# Building a minibinder around a tryptophan in a cabbage MATH domain

A tryptophan sat on a strand of the target, a MATH domain-containing protein from Brassica oleracea var. oleracea, followed by a glycine and two tyrosines. A 92-residue minibinder was modelled against this aromatic stretch. Its structures were computed, and every verdict on binding came from a prediction about the interface, with nothing measured.

Target sequence: MEHTLSWVIDNFSEKNDEIRTANFSISGCEWCVCVHPKGASGSDHLCLYLQVVNPDSLSLGWKRRASYCFVLLNQSGKELFRSPEESRCTLFCSEILSWGYYKTLPLSKLQEKGFLKKNKLTIKIYIKVLEVVHQGKSTENEMLDYGGFQIPASQVS

Starting binder: MRAAREFEDDELYFRVRDERKDRDLELVVDIKIPKRPSAKANEAAFRAVDIAERFVEENGIDPDVKLALRDRKTGERYLYDPRSGQAARLRR

Modelled complex:
Amino acid sequence: MEHTLSWVIDNFSEKNDEIRTANFSISGCEWCVCVHPKGASGSDHLCLYLQVVNPDSLSLGWKRRASYCFVLLNQSGKELFRSPEESRCTLFCSEILSWGYYKTLPLSKLQEKGFLKKNKLTIKIYIKVLEVVHQGKSTENEMLDYGGFQIPASQVS
Amino acid sequence: MRAAREFEDDELYFRVRDERKDRDLELVVDIKIPKRPSAKANEAAFRAVDIAERFVEENGIDPDVKLALRDRKTGERYLYDPRSGQAARLRR
């Protein structure tokens, strides 16, 4: 089942620090969307990601495989950024709490007059949780699939 | 066997190494944070992705190669897919 959230950030040019949505629940897990409106230190792009919150409330060995798509829009509804078609579903687990994009929109474009219309940015995210592991364990010889990465379980902890 | 390149700014120092020896591809980004106290250590992944992308472009690395990044100062590890732009930070 696909879930859709829409988040409007008012007075966008005045946002300097990380901002987060309220928590929302999908498949027995709480999530939020986090944005760095001025990018990380030294970055020249807006950054955003989907994050599992309160992971200590989940059973040991929990996993969620999810597909997500971000769409950034100006106030007029013009699409400014969309997750690339090459994006894959990713694995969220106790070792990886967040997935997202470090580069979406250049900061120079976000500051151009008229780019955002009325200084507002709309962020939509489409989320589909494809696999749920409520409780599990890892072994030293097990290889983990992190969105196409093959990492030995013993190297993740 | 590795190629290495260093990047530096006011608060961060990065060293990118290609540690690929076979078909299990890994690009290691060593991140060294300058001596000044900073809450920005949690943001180092955003800078590391920038540097890794530049390294990929400058060295003609196939953009289908997925990258594992490591901050050698803190031990933090990151995953990055240059094709999709998706990235994650591995928990310590």

The binder's fifth strand paired with the backbone of target G100 and lay against target W99, while its helix met target Y102 and K103. Each round mutated the best binder so far, called the template.

## The edge strand and its neighbours

Round 1 introduced D24->E + K66->L, which was expected to enhance affinity. Binder K66 had put a positive charge near the target's R88. Leucine removed it and nestled against target Y146 and F149, and in the shifted pose binder D81 formed a salt bridge to R88. Relief of repulsion was a plausible cause, although the new E24 also grazed the target. This variant became the template.

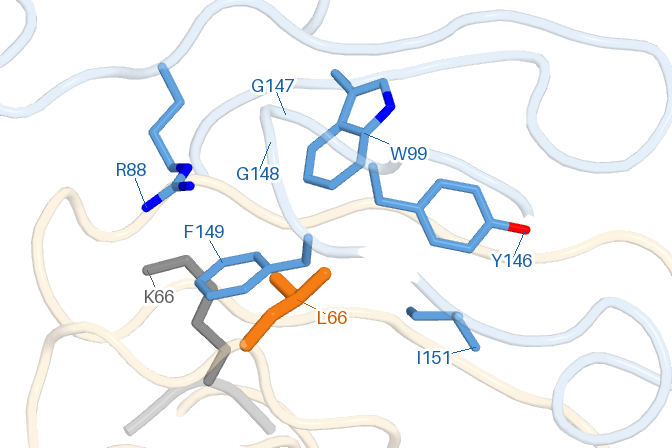
K66->L near target R88, Y146 and F149, with the old side chain gray, the new one orange and target residues blue. Only one of the repeated predictions is pictured each time, with dashes for its possible hydrogen bonds; a bond that most other predictions lack is treated as absent in the text.

Round 2, E19->T + R83->Y + R91->K, ranked far lower and was dropped. Binder E19 had hydrogen-bonded to target Q155, R83 had rested on target E86, and R91 had held the target's S94, E95 and L97. The variant could not be placed reliably, so the loss could not be traced to one site.

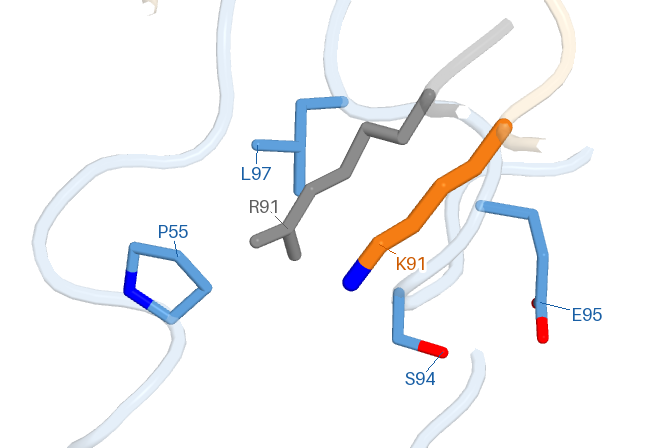
R91->K beside target S94, E95 and L97.

E53->A + Q86->K made a poorer predicted binder in round 3, leaving the template unchanged. Alanine erased the salt bridge from the binder's helix to target K103. Lysine at 86 found a salt bridge to target E86 and a hydrogen bond to target T90, but gave up glutamine's hydrogen bond to target Y68. The new polar contacts apparently did not make up for the old.

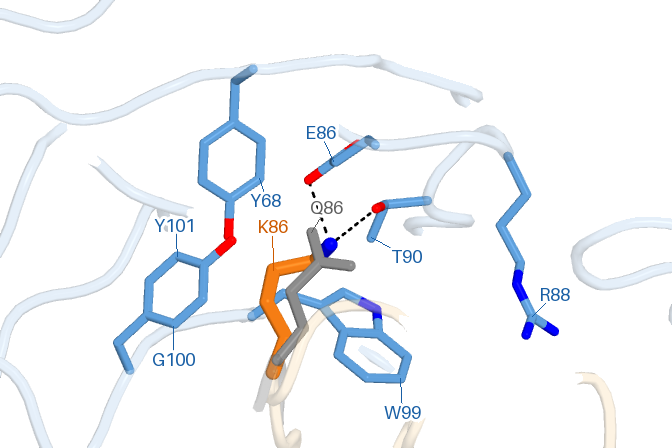
Q86->K among target Y68, E86, T90 and W99.

In round 4, V28->S + L90->F ranked about level and was not kept. Binder position 28 had no lasting contact either way. Leucine at 90 had leaned on target I96, and phenylalanine also reached target E95, L144 and V156, but the wider coverage brought no net predicted gain.

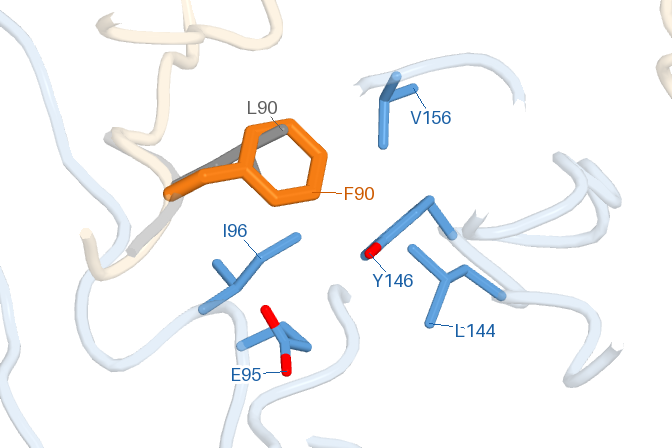
L90->F with target E95, I96, L144 and V156.

Round 5 tried E24->K + E43->K + Q86->I, a set expected to reduce affinity sharply, and it was discarded. No trustworthy pose emerged. Isoleucine could not supply the side-chain hydrogen bond that binder Q86 had made to target Y68. The charge reversals were also suspects, since binder E24 had skimmed target F149 and Q150, and E43 had touched target S41.

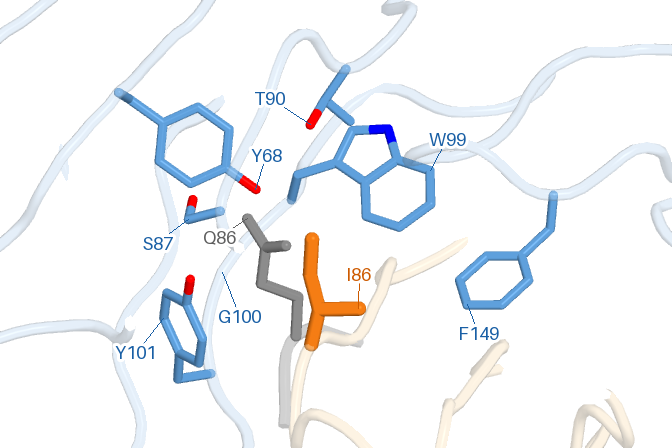
Q86->I near target Y68, W99 and Y101.

## The helix and the tryptophan face

With E43->D + F46->K + A88->K, round 6 gave a much poorer predicted binder with no dependable pose, and the template stood. Binder E43 had met target S41, F46 had covered target S43 and K103, and A88 had sat against target W99. The lysines may have brought repulsion near K103 and crowding at the tryptophan.

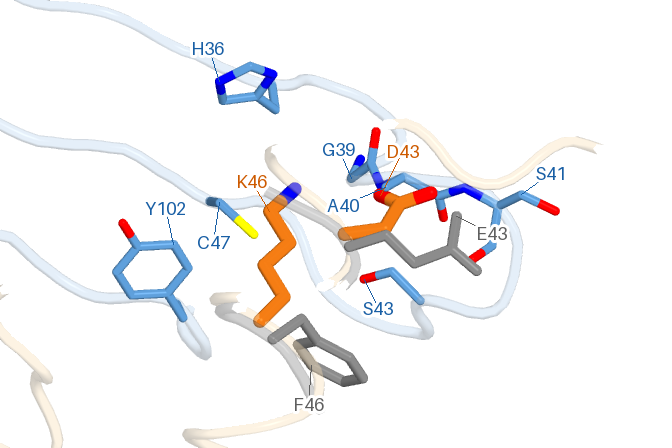
F46->K and E43->D, laid onto the earlier pose, near target S41, S43 and Y102.

R77->L + A88->T ranked far lower in round 7 and was set aside, its placement again uncertain. Leucine could not reproduce the hydrogen bond from binder R77 to the backbone of target V156. Threonine put a branched, polar side chain where alanine had faced target W99. Together with round 6, this suggested little room there, though neither round isolated position 88.

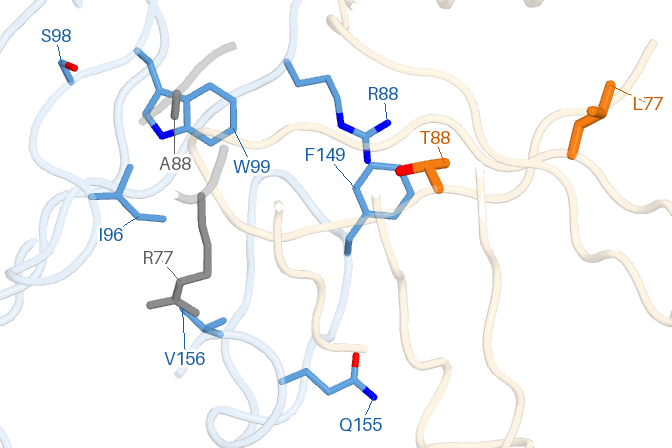
A88->T and R77->L, laid onto the earlier pose, with target W99, F149 and V156.

## The polar rim

Round 8 combined E26->Y + E43->D + R77->N, was expected to enhance affinity, and supplied the next template. All the new side chains made only glancing contact, replacing firmer ones from binder E26 to target I151, E43 to target S41 and R77 to target V156 and S157. The gain may have come from the pose shift, which let binder D22 and E24 form salt bridges with target K63 and R65. Since D43 and the loss of R77 were tolerated here, suspicion for rounds 6 and 7 moved toward binder positions 46 and 88.

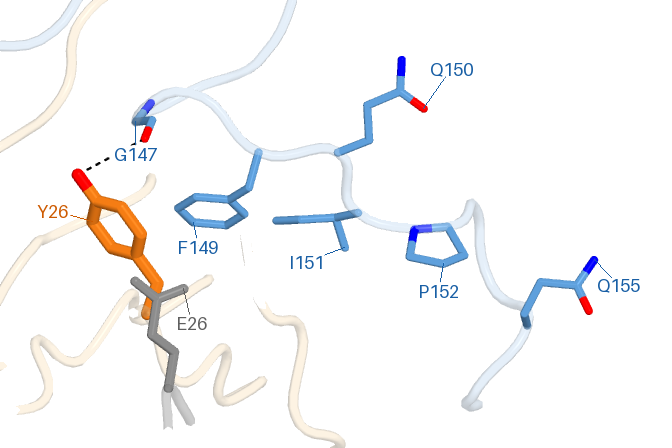
E26->Y beside target G147, F149 and I151.

Round 9's E53->D + S84->G ranked lower and was not adopted. Aspartate kept the charge but, being shorter, no longer reached target K103. Glycine loosened the binder loop's contact with target P84 and S87, and the salt bridges to target K63 and R65 vanished as the pose moved. As in round 3, losing the E53 bridge accompanied a predicted decline.

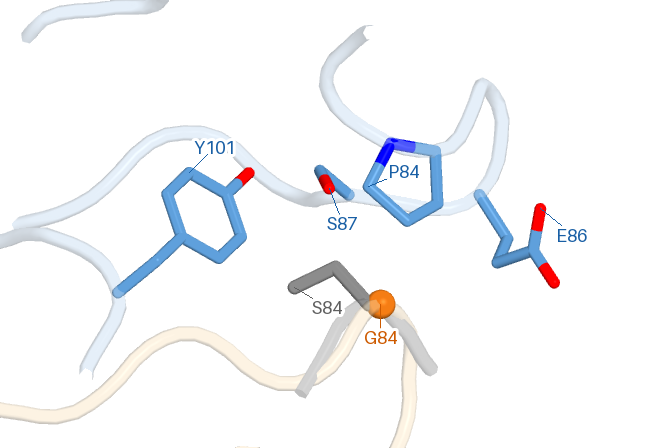
S84->G near target P84, E86 and S87.

S38->T + D64->E left predicted affinity essentially unchanged in round 10, so the template stayed. Binder position 38 lost only a faint touch on target S41. Position 64 hydrogen-bonded to target R88 through its backbone, which either acid could do.

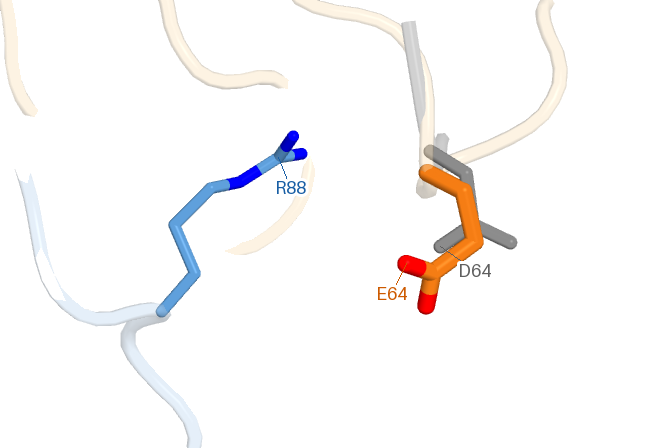
D64->E next to target R88.

Round 11, F14->Y + R20->Q, also ranked about the same and went no further. Neither original binder residue had held a steady contact, and only the glutamine came to brush the target, at L144. Both probably lay too far out to matter much.

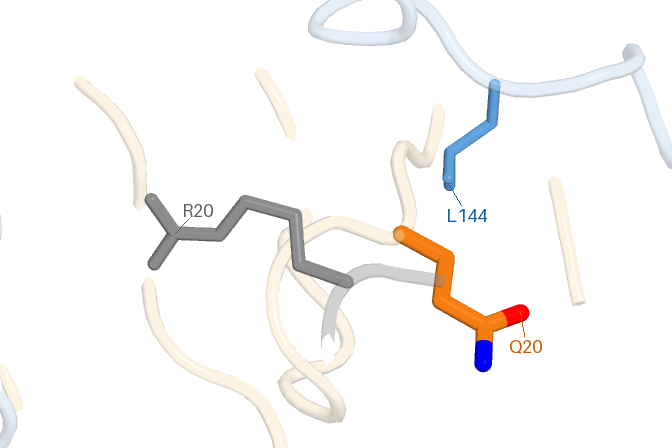
R20->Q near target L144, with the old binder laid onto the new pose.

In round 12, R20->K + D64->E + A87->S produced a far poorer predicted binder, with no credible pose, and was rejected. E64 and a different replacement at 20 had already been tolerated, which pointed, without proof, to serine. Binder A87 had paired with the backbone of target G100 and pressed against target Y102, a snug spot where a hydroxyl might have lacked room or a partner.

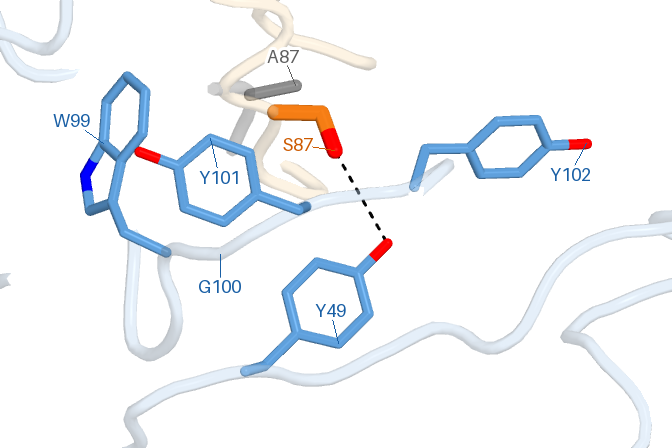
A87->S by target W99, G100 and Y102.

D50->N + L90->V ranked higher in round 13 and was carried forward. Binder position 50 traded its salt bridge with target K103 for a neutral hydrogen bond. Valine withdrew from target I96 and Y146, where leucine had rested, and only skimmed target E95. These lighter contacts did not explain the improvement.

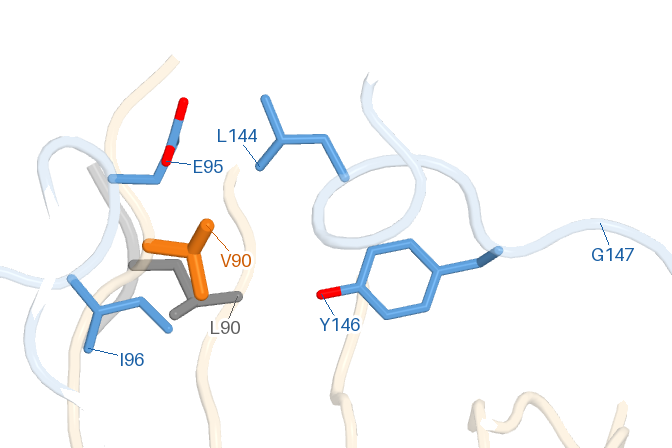
L90->V near target E95, I96 and Y146.

Round 14 brought K21->R + L27->T + L66->E, which was expected to reduce affinity and was abandoned. Binder K21 had hydrogen-bonded to the backbone of target N141 and E142, whereas arginine held nothing steadily. Position 27 stayed out of contact. Despite its complementary charge, glutamate at 66 scarcely met target R88, against which leucine had packed. Binder D22 also lost its hold on target R65 and L91.

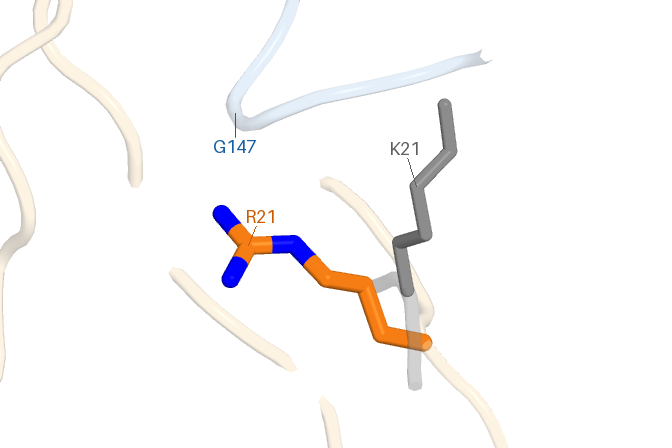
K21->R near target G147, with the old binder laid onto the new pose.

## The patch beside target Y102

N42->I + N77->T + R89->Y gave a better predicted binder in round 15 and became the template. Asparagine at 42 had touched only target A40, while isoleucine settled among target H36, A40, C47 and Y102, a patch suited to a nonpolar side chain. Binder D43 and R47 gained hydrogen bonds to the backbone of target S41. T77 lost contact with target Y146 and Y89 stayed peripheral, making isoleucine the likeliest contributor, though it was not tested alone.

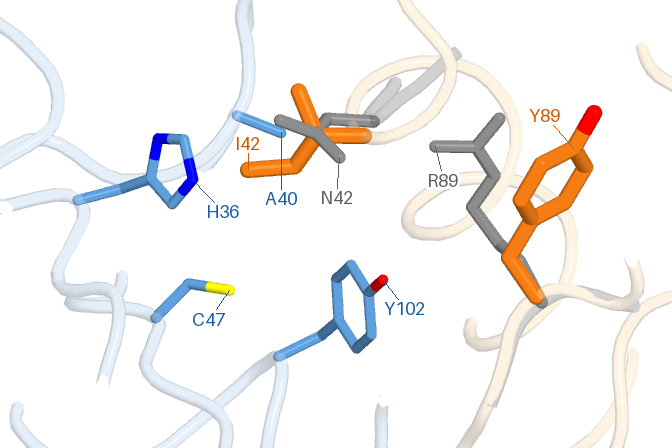
N42->I and R89->Y, shown with target H36, A40, C47 and Y102.

Round 16 tested G60->D + V65->A + T77->N, which made no clear difference to the ranking and was not retained. Binder position 60 remained away from the target, and 65 only grazed target R88 in either form. The restored asparagine met target F149, while binder D22 lost its contacts. The tie hinted that threonine had not driven the previous gain.

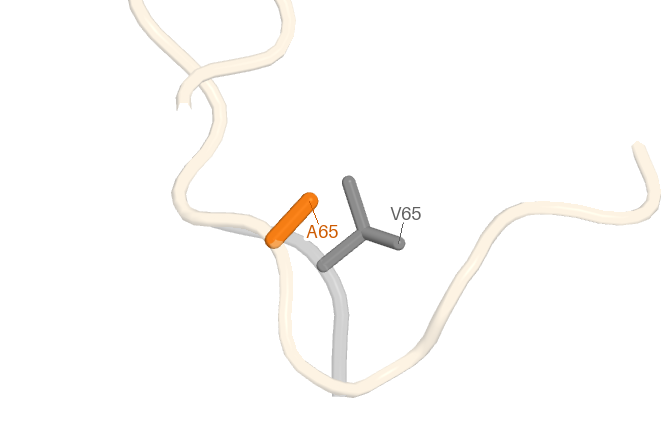
V65->A, with the old binder laid onto the new pose and no target residue close enough to draw.

V28->L + I42->A + L67->V ranked lower in round 17, and the template held. Alanine at 42 barely reached target H36, A40 and Y102 and lost target C47 altogether. Binder L28 picked up target F149, position 67 made no steady contact, and the rim's salt bridges rearranged. The result fitted the idea that this patch favored nonpolar bulk.

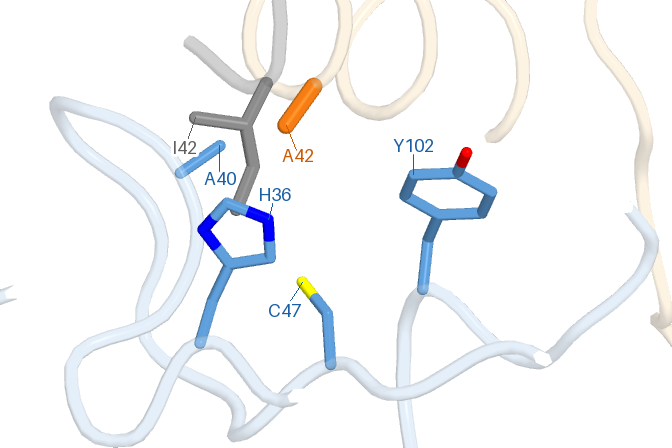
I42->A facing target H36, A40, C47 and Y102.

## What the target asked of a binder

The best design came from round 15. It ranked far higher than the start and had a confidently predicted interface.

Final binder: MRAAREFEDDELYFRVRDERKDRELYLVVDIKIPKRPSAKAIDAAFRAVNIAERFVEENGIDPDVLLALRDRKTGETYLYDPRSGQAAYVRR

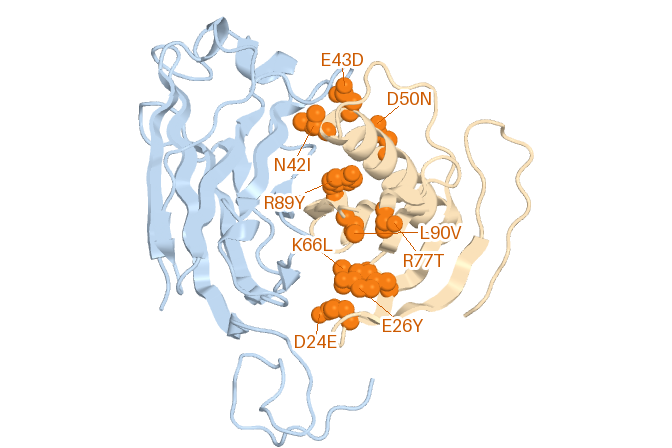
The final complex, with the target pale blue, the binder pale orange and side chains that differ from the start as orange spheres.

The predictions favored a binder strand paired with target G100, carrying small alanines at 87 and 88 against target Y102 and W99, and Q86 to hydrogen-bond with target Y68. Binder L79 also covered the tryptophan, and R91 anchored the strand's end at target E95 and L97. On the helix, they favored nonpolar I42 and F46 around target A40 and Y102, plus E53, long enough to reach target K103. At the rim, binder acids D22, E24 and D81 matched target K63, R65 and R88, with neutral L66 beside R88.

Because mutations always came in groups, the warnings remained inferences. The predictions argued against enlarging binder A87 or A88, replacing Q86 or F46, shortening E53 or I42, and placing either charge at position 66.